# Nanobody replacements at the surface of ribosomal RNA methyltransferase E

The target was ribosomal RNA small subunit methyltransferase E from Cytophagales.

Target sequence: MHLFYHPALLPTDSLGTLPDEDARHAVKTLRLGVGDPIAVTDGRGNRFLCVITKADAKQCTFRVERVEQTPARPFAVRICVAPTKNMDRIEWFVEKAVEVGIERISFFFGQHSERRVLKLERIEKIAIAAMKQSLQSWLPQLDEAVPFTQLVPAITEVQRFIAHLPDGEVVPHLARQALPGTSCAVLIGPEGDFSAQEVQQALAAGFLMATLGTNRLRTETAALTACQVVNLINA

The site combined residues near the target's N-terminus, a charged helix face, and neighbouring loops and strands. The binder was a nanobody (VHH), numbered sequentially rather than by an antibody scheme.

Starting binder sequence: QLQLVESGGGLVQAGGSLRLSCTASGSISRSGWFRQGPGKEREFVAYILVLSGITYYADSVKGRFTISRDNAKNTLYLQMNSLKSEDTAVYYCAALSPRPYGGYVWGKGTRVTVSS

Co-folded model of the target and the binder:
Amino acid sequence: MHLFYHPALLPTDSLGTLPDEDARHAVKTLRLGVGDPIAVTDGRGNRFLCVITKADAKQCTFRVERVEQTPARPFAVRICVAPTKNMDRIEWFVEKAVEVGIERISFFFGQHSERRVLKLERIEKIAIAAMKQSLQSWLPQLDEAVPFTQLVPAITEVQRFIAHLPDGEVVPHLARQALPGTSCAVLIGPEGDFSAQEVQQALAAGFLMATLGTNRLRTETAALTACQVVNLINA
Amino acid sequence: QLQLVESGGGLVQAGGSLRLSCTASGSISRSGWFRQGPGKEREFVAYILVLSGITYYADSVKGRFTISRDNAKNTLYLQMNSLKSEDTAVYYCAALSPRPYGGYVWGKGTRVTVSS
């Protein structure tokens, strides 16, 4: 059964219409017709089990037969990441983070960030596509990029980590520090790493240093690793 | 804590235009307009994903209504053209809370009456 996204569908609705692009895809590509079952998600934990009532490439309507709810997870993962110089890499992270499970992705520009402008149009489209492809009903929150100095004081997650390993120091792995059952935010630096001032700001705000291992990881790899470590701790 | 205040409703003749505004007390992203006509269920009108710019419209308003947003003012707009008597309703602004798993926050509504 194919999954479509309609953010404005309400649990009390009995009828709906697919967005124009999805109508064309359903009829032209998927060859769906009247009487065929489809699923629709609002991205807010609801999955609408529907039957197509009109199948035209310009208008595809459906009747809602049943609404299934997926409850929110009892923990939450927030990854705060500096955008990569090559956007393909941060887009990969978003796609895979949605696939493995994430509640919030925040972006920031640090002292050593090369990229100073982030266009979120593609990022949101990638997140929606990943949600549909992985048959999920919760679309993660996506935040606009802000300066690191603005981001850090605004983070209120119970557990807060900064992925950083200073030369010559011993820092526990994220997997050995993070606890299940609460919200967790992890800061992932740009290719040039965090500045000393940025690390100090995070520590002063109650973040703990955590390593993701001893090997150097690209930003997108570190971000996904941190996301999945927190997911696995809660498994 | 997020609060939404609609404005711009009123009485207008069929064929006329109105512009509704929804001012938010904080940042909003996934948000839209719904309406409830006399004796009817609340229904979707228009919706916007602010980051991607993707918009959604109910069939009954396509080509006549336009949703837009001013990010700097945390304000959502609905431009309503070629109004019909069937558009008579209380119009509600809704936005998703910025908190994880937050639900919709609803405004109190603004009344639009379209006379023949």
């Amino acid at each position: 059964m194919h999954l479509f996204y309609h953010p404005a569908l309400l649990p009390t609705d009995s009828l709906g219409t697919l967005p124009d692009e999805d109508a064309r895809h359903a009829v032209k590509t998927l060859r769906l017709g009247v009487g065929d079952p489809i699923a629709v998600t609002d991205g807010r934990g609801n999955r609408f089990l529907c039957v197509i009532t009109k199948a035209d490439a310009k208008q595809c309507t459906f009747r809602v037969e049943r609404v299934e709810q997926t409850p929110a997870r009892p923990f939450a993962v927030r990854i705060c990441v500096a955008p990569t110089k090559n956007m393909d890499r941060i887009e990969w992270f978003v796609e895979k983070a949605v696939e493995v499970g994430i509640e919030r992705i925040s972006f920031f520009f640090g002292q050593h960030s090369e990229r100073r402008v982030l266009k979120l149009e593609r990022i949101e489209k990638i997140a929606i596509a990943a949600m549909k492809q992985s048959l999920q009903s919760w679309l993660p929150q996506l935040d606009e990029a802000v300066p690191f100095t603005q981001l850090v004081p605004a983070i209120t997650e119970v557990q807060r980590f900064i992925a950083h390993l200073p030369d010559g120091e011993v820092v526990p792995h994220l997997a050995r520090q993070a606890l299940p059952g609460t919200s967790c935010a992890v800061l992932i630096g740009p290719e040039g790493d965090f500045s000393a001032q940025e690390v100090q700001q995070a520590l002063a705000a109650g973040f703990l240093m955590a390593t993701l291992g001893t090997n150097r990881l690209r930003t997108e790899t570190a971000a996904l690793t941190a996301c999945q470590v927190v997911n696995l701790i809660n498994a | 804590q997020l609060q939404l205040v609609e404005s711009g409703g009123g009485l207008v003749q069929a064929g006329g235009s109105l512009r509704l505004s929804c001012t938010a007390s904080g940042s909003i992203s996934r948000s839209g307009w719904f309406r409830q006509g006399p004796g009817k269920e609340r229904e979707f009108v228009a919706y916007i994903l602010v980051l991607s710019g993707i918009t959604y419209y109910a069939d009954s308003v396509k080509g006549r209504f336009t949703i837009s947003r001013d990010n700097a003012k945390n304000t959502l707009y609905l431009q309503m053209n070629s109004l019909k008597s069937e558009d008579t309703a209380v119009y509600y602004c809704a936005a998703l809370s910025p908190r994880p798993y937050g639900g919709y926050v609803w405004g109190k509504g603004t009344r639009v009456t379209v006379s023949s």

In the starting design, binder F34, F44, Y47 and Y56 gathered around target H6, P7, A8 and L10. Binder L49, L51, S52 and I54 met the helix bearing target E124 and K125, while binder Y101 lay against target A72, E103 and W138.

All structures and outcomes were computed, and none was confirmed by experiment. Each mutant was made from, and compared with, the running best.

## Mutant 1: L49F, S52H, Y56F and P98H

Binder L49 had contacted target P7 and E124, S52 had hydrogen-bonded to E124, Y56 had rested on P7 and P19, and P98 had grazed R104 and Q141. The mutant was expected to be a far weaker binder and was dropped. It could not be placed reliably on the target. Larger side chains at 49 and 52 may have crowded the helix, but no replacement was tested alone.

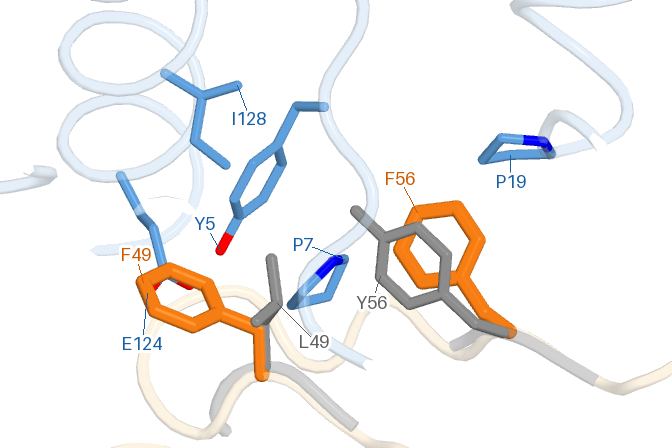
Y56F and L49F are overlaid on the earlier pose near target P7, P19 and E124, with old side chains gray, new ones orange and target residues blue. Each close-up shows one of several predicted models, with close polar atoms joined by dashes; only those that persist from model to model count as bonds in the text.

## Mutant 2: L51F

Binder L51 had sat among target L120, E124, L142 and E144. The replacement was expected to enhance affinity, and this mutant became the running best. F51 kept all four neighbours and added a backbone hydrogen bond to E124, although binder S52 lost its packing against that residue. The larger ring probably filled this partly hydrophobic patch more fully.

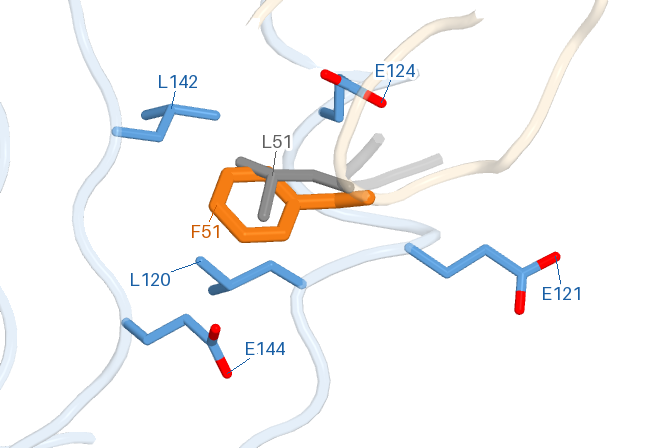
L51F is shown among target L120, E121, E124, L142 and E144.

## Mutant 3: P98R

Binder P98 had only brushed target Q141. The replacement was predicted to destabilize the complex greatly and was discarded. R98 was equally peripheral, while binder L49 lost contact with target P7. These small changes did not explain so large an effect; proline's rigidity may have helped shape the binder loop.

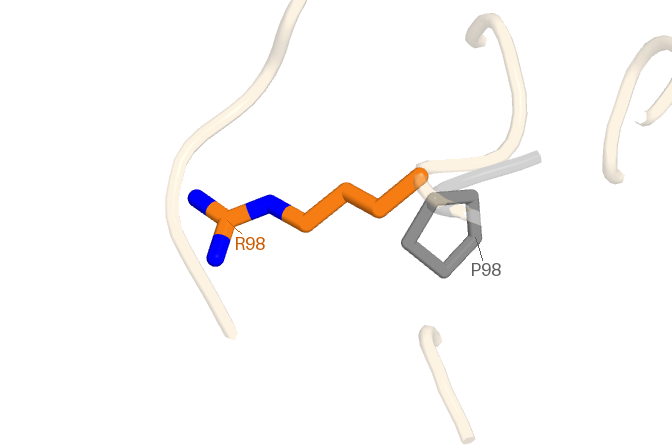
P98R is shown with no target residue close enough to draw.

## Mutant 4: Y47R, F51V, L96V and Y104W

Binder Y47 had covered target P7 and A8, and F51 had occupied the patch around L120 and L142. Binder L96 and Y104 had both leaned on target R44, with Y104 hydrogen-bonding to it and to the P7 backbone. Together the replacements were expected to reduce affinity sharply, so the running best stood. No dependable binding geometry emerged. Losing two aromatic contacts was a plausible cause, though the individual effects could not be separated.

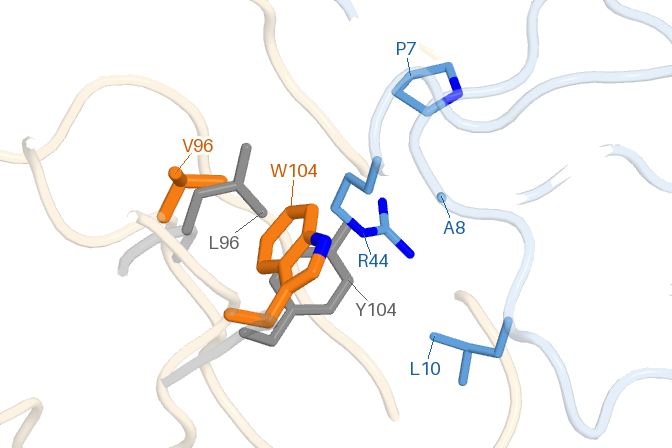
Y104W and L96V are overlaid on the earlier pose beside target P7, A8, L10 and R44.

## Mutant 5: Y47M, L49D, V50H and Y101D

Binder Y47 and L49 had shared target P7, L49 had also contacted E124, and V50 had skimmed that glutamate. Binder Y101 had nestled against target A72, E103 and W138, hydrogen-bonding to E103. This mutant was expected to be a much weaker binder and was set aside. Its position on the target was uncertain. Both new aspartates replaced residues that had faced glutamates, so charge repulsion may have contributed.

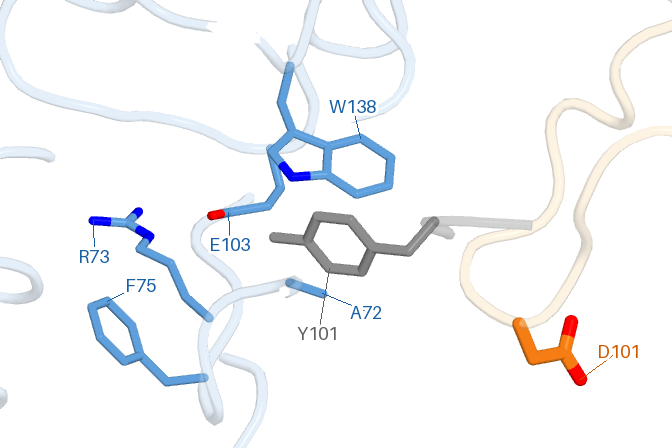
Y101D is overlaid on the earlier pose near target A72, R73, E103 and W138.

## Mutant 6: R30E

Binder R30 had lain against target L139. The charge reversal was predicted to destabilize the complex and was not retained. E30 sat near the similarly charged target E124. Elsewhere, binder D59 lost its hydrogen bond to target T17, and binder Y56 gained contact with target H6. Repulsion from E124 was the likely penalty.

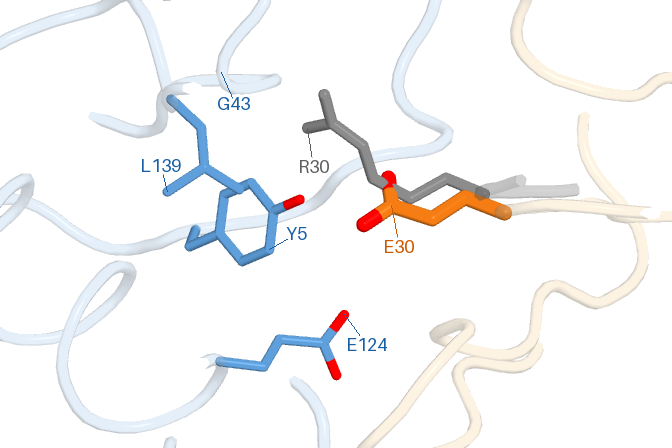
R30E is shown with target Y5, G43, E124 and L139.

## Mutant 7: L49H, S52R, G53H and Y101F

Binder L49, S52 and, marginally, G53 had all touched target E124, while binder Y101 had hydrogen-bonded to target E103. The set was expected to reduce affinity greatly and was dropped. No trustworthy arrangement of the complex was obtained. Added bulk beside the helix or removal of the tyrosine hydroxyl could have been responsible.

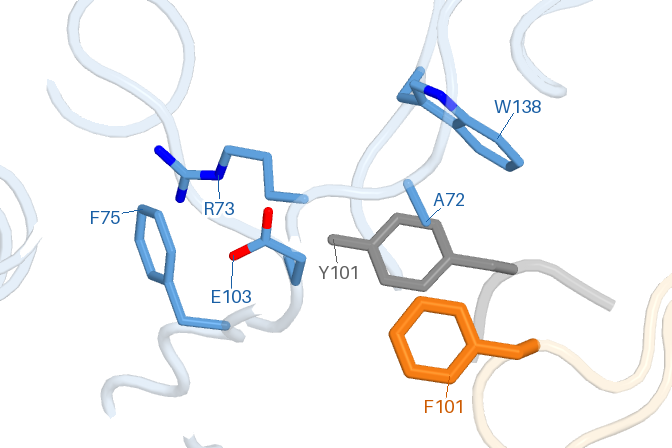
Y101F is overlaid on the earlier pose beside target A72, R73, E103 and W138.

## Mutant 8: I28T, V50R, G102A and Y104L

Binder I28 and G102 had made no consistent contact, V50 had grazed target E124, and Y104 had hydrogen-bonded to target R44 and the P7 backbone. The combination was predicted to stabilize the complex, and all four replacements joined F51 in the running best.

R50 formed a salt bridge with target E144, A102 lightly touched target R44 and W138, and T28 remained uninvolved. L104 still rested on R44 without the tyrosine's hydrogen bonds. Binder D59 lost its bond to target T17 and approached the like charge of target D20. The salt bridge may have outweighed these losses, but its contribution was not isolated.

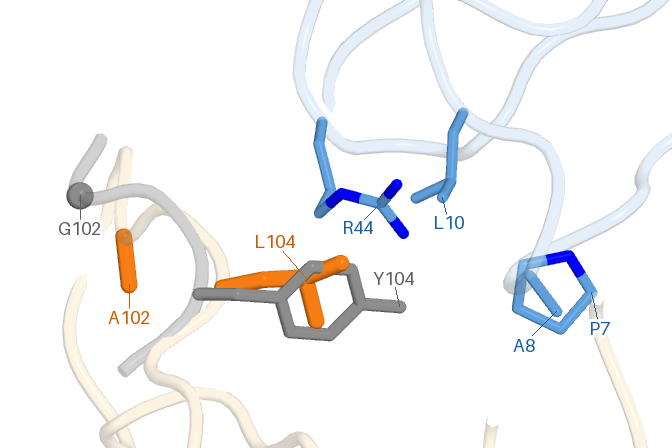
Y104L and G102A are shown with target P7, A8, L10 and R44.

## Mutant 9: L49D, S52N, S97T and P98E

Binder L49 had contacted target P7 and E124, S52 had hydrogen-bonded to E124, and S97 and P98 had skimmed Q141. The mutant was expected to be a far weaker binder, leaving the running best unchanged. Its contacts could not be assigned with confidence. An aspartate beside E124 and the loss of the loop proline were both possible causes.

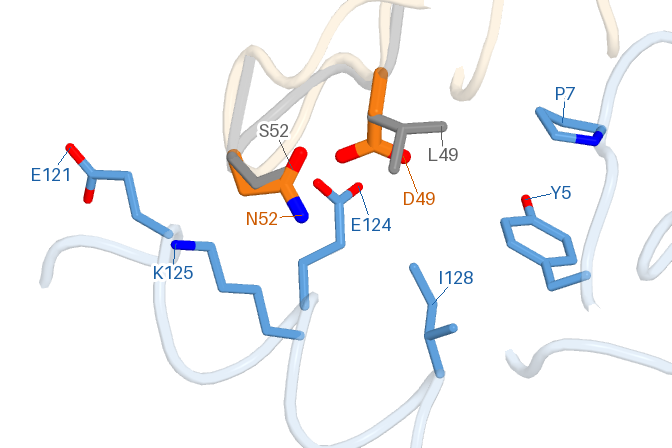
S52N and L49D are overlaid on the earlier pose near target P7, E121, E124 and K125.

## Mutant 10: S97N

Binder S97 had made only glancing contact with target Q141. The replacement was expected to reduce affinity and was discarded. N97 had no lasting partner. Binder P100 lost its packing with target E103 and R104, as did binder Y101 with target A72, although binder R99 gained contact with E103. The larger side chain probably shifted the loop.

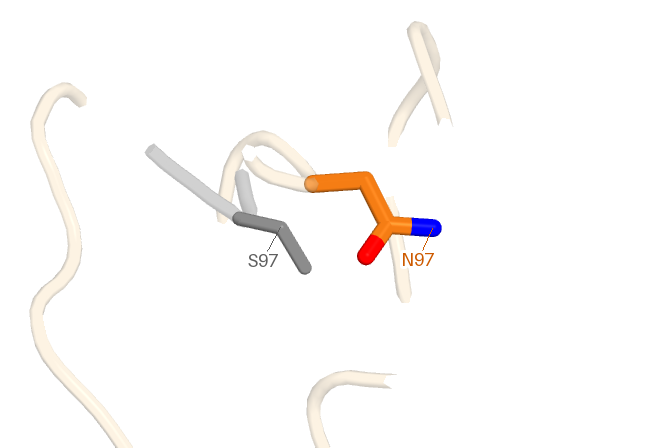
S97N is shown with no target residue within drawing range.

## Mutant 11: T28V

Binder T28 had formed no persistent contact with the target. Valine was predicted to destabilize the complex, so threonine stayed. V28 also lacked a partner, but binder R99 lost its backbone hydrogen bond to target Q141, and binder P100 lost contact with target R104. The effect appeared indirect, and the contacts did not reveal how it arose.

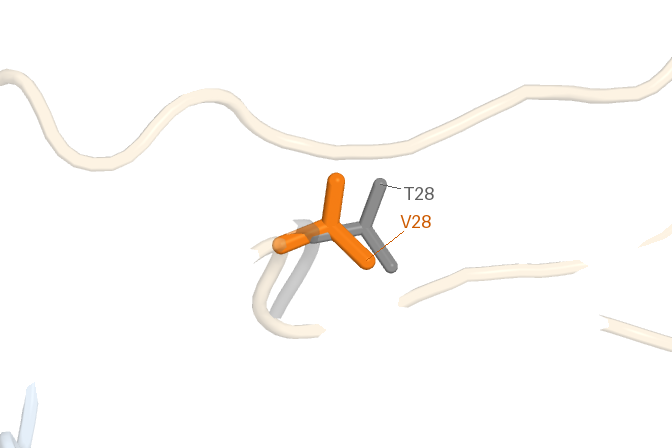
T28V is shown without target residues, none being close enough.

## Mutant 12: S52D, Y56F, S97E and Y101N

Binder S52 had hydrogen-bonded to target E124, Y56 had covered P7 and P19, and S97 had brushed Q141. Binder Y101 had hydrogen-bonded to target E103 and the R73 backbone. These replacements were predicted to destabilize the complex severely and were not kept. The binder's placement was unresolved. Added negative charge near E124 and loss of the Y101 ring may both have mattered.

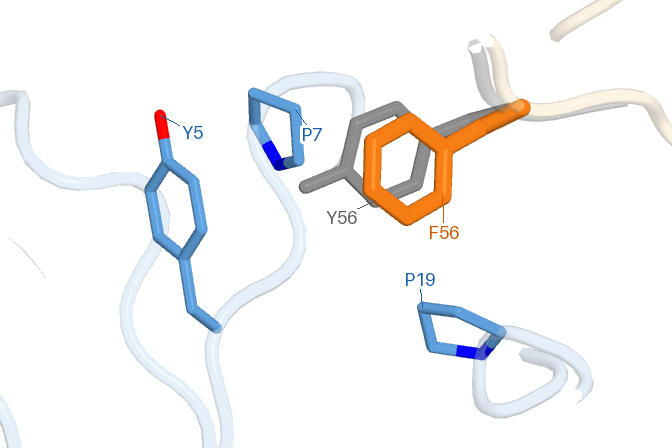
Y56F is overlaid on the earlier pose beside target Y5, P7 and P19.

## Mutant 13: R30L

Binder R30 had rested on target L139. Leucine was expected to leave affinity about the same, and the running best was retained. L30 made no regular contact. Binder R50 exchanged its salt bridge with target E144 for a backbone hydrogen bond to E124, D59 regained target T17 and moved away from D20, and P100 lost target E103. These shifts may have balanced out. Arginine seemed dispensable at position 30, suggesting that R30E had suffered from its negative charge.

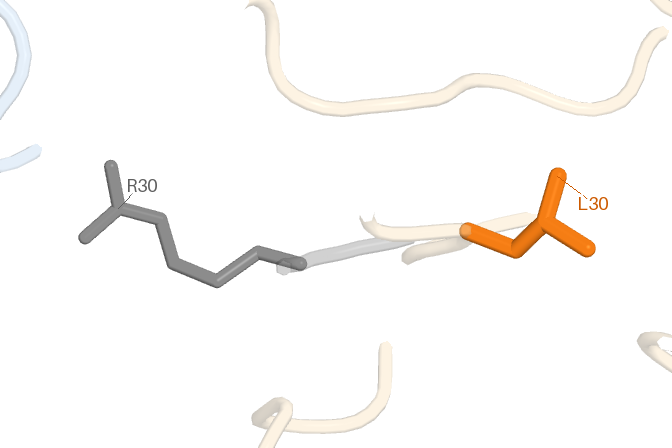
R30L is shown with the old binder overlaid on the new pose and no target residue near enough to draw.

## Mutant 14: S52E

Binder S52 had sat against target E121 and K125, hydrogen-bonding to E124 through both backbone and side chain. The mutant was expected to be a much weaker binder and was dropped. E52 scarcely reached E121, and binder F51 lost its hold on target L120 and E124. New contacts, including a salt bridge from binder R30 to target E124, did not compensate. The longer, acidic side chain probably pushed this loop off the helix.

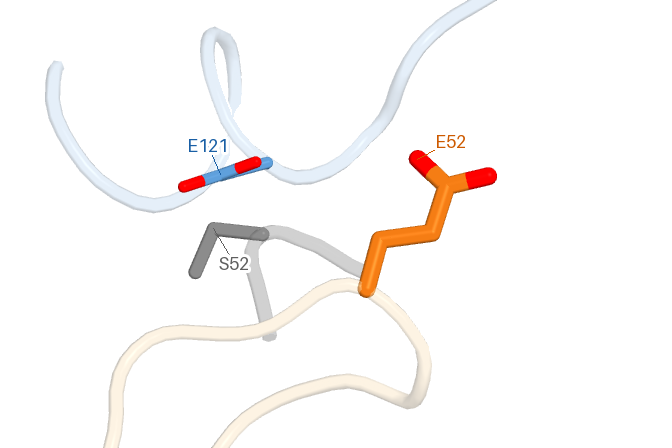
S52E is shown near target E121, with the old binder overlaid on the new pose.

## The final design and what the predictions favored

The best design overall was mutant 8, carrying I28T, V50R, L51F, G102A and Y104L. It was expected to be a far stronger binder than the starting design, and its interface was modelled with confidence.

Final binder sequence: QLQLVESGGGLVQAGGSLRLSCTASGSTSRSGWFRQGPGKEREFVAYILRFSGITYYADSVKGRFTISRDNAKNTLYLQMNSLKSEDTAVYYCAALSPRPYAGLVWGKGTRVTVSS

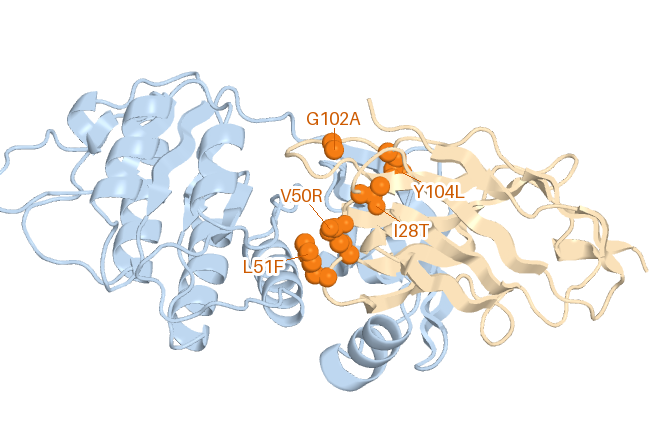
The whole final complex is shown with the target pale blue, the binder pale orange and side chains that differ from the start as orange spheres.

At the target's E124 helix, the predictions favored phenylalanine at binder position 51 and a small, hydrogen-bonding serine at 52, each supported by a single replacement. Arginine at 50, paired with target E144, and leucine at 104, against target R44, were favored only as part of a group.

The modelled interface also rested on aromatic or hydrophobic side chains at binder 34, 44, 47, 49 and 56 around target P7 and A8, and on binder Y101 beside target E103 and W138, although none of these was varied alone. Binder T28, S97 and P98 were preferred over the single replacements made from them, despite little direct contact, while position 30 accepted arginine or leucine.

The predictions disfavored acidic side chains near target E124, most clearly at binder 30 and 52, and larger side chains at 97 and 98.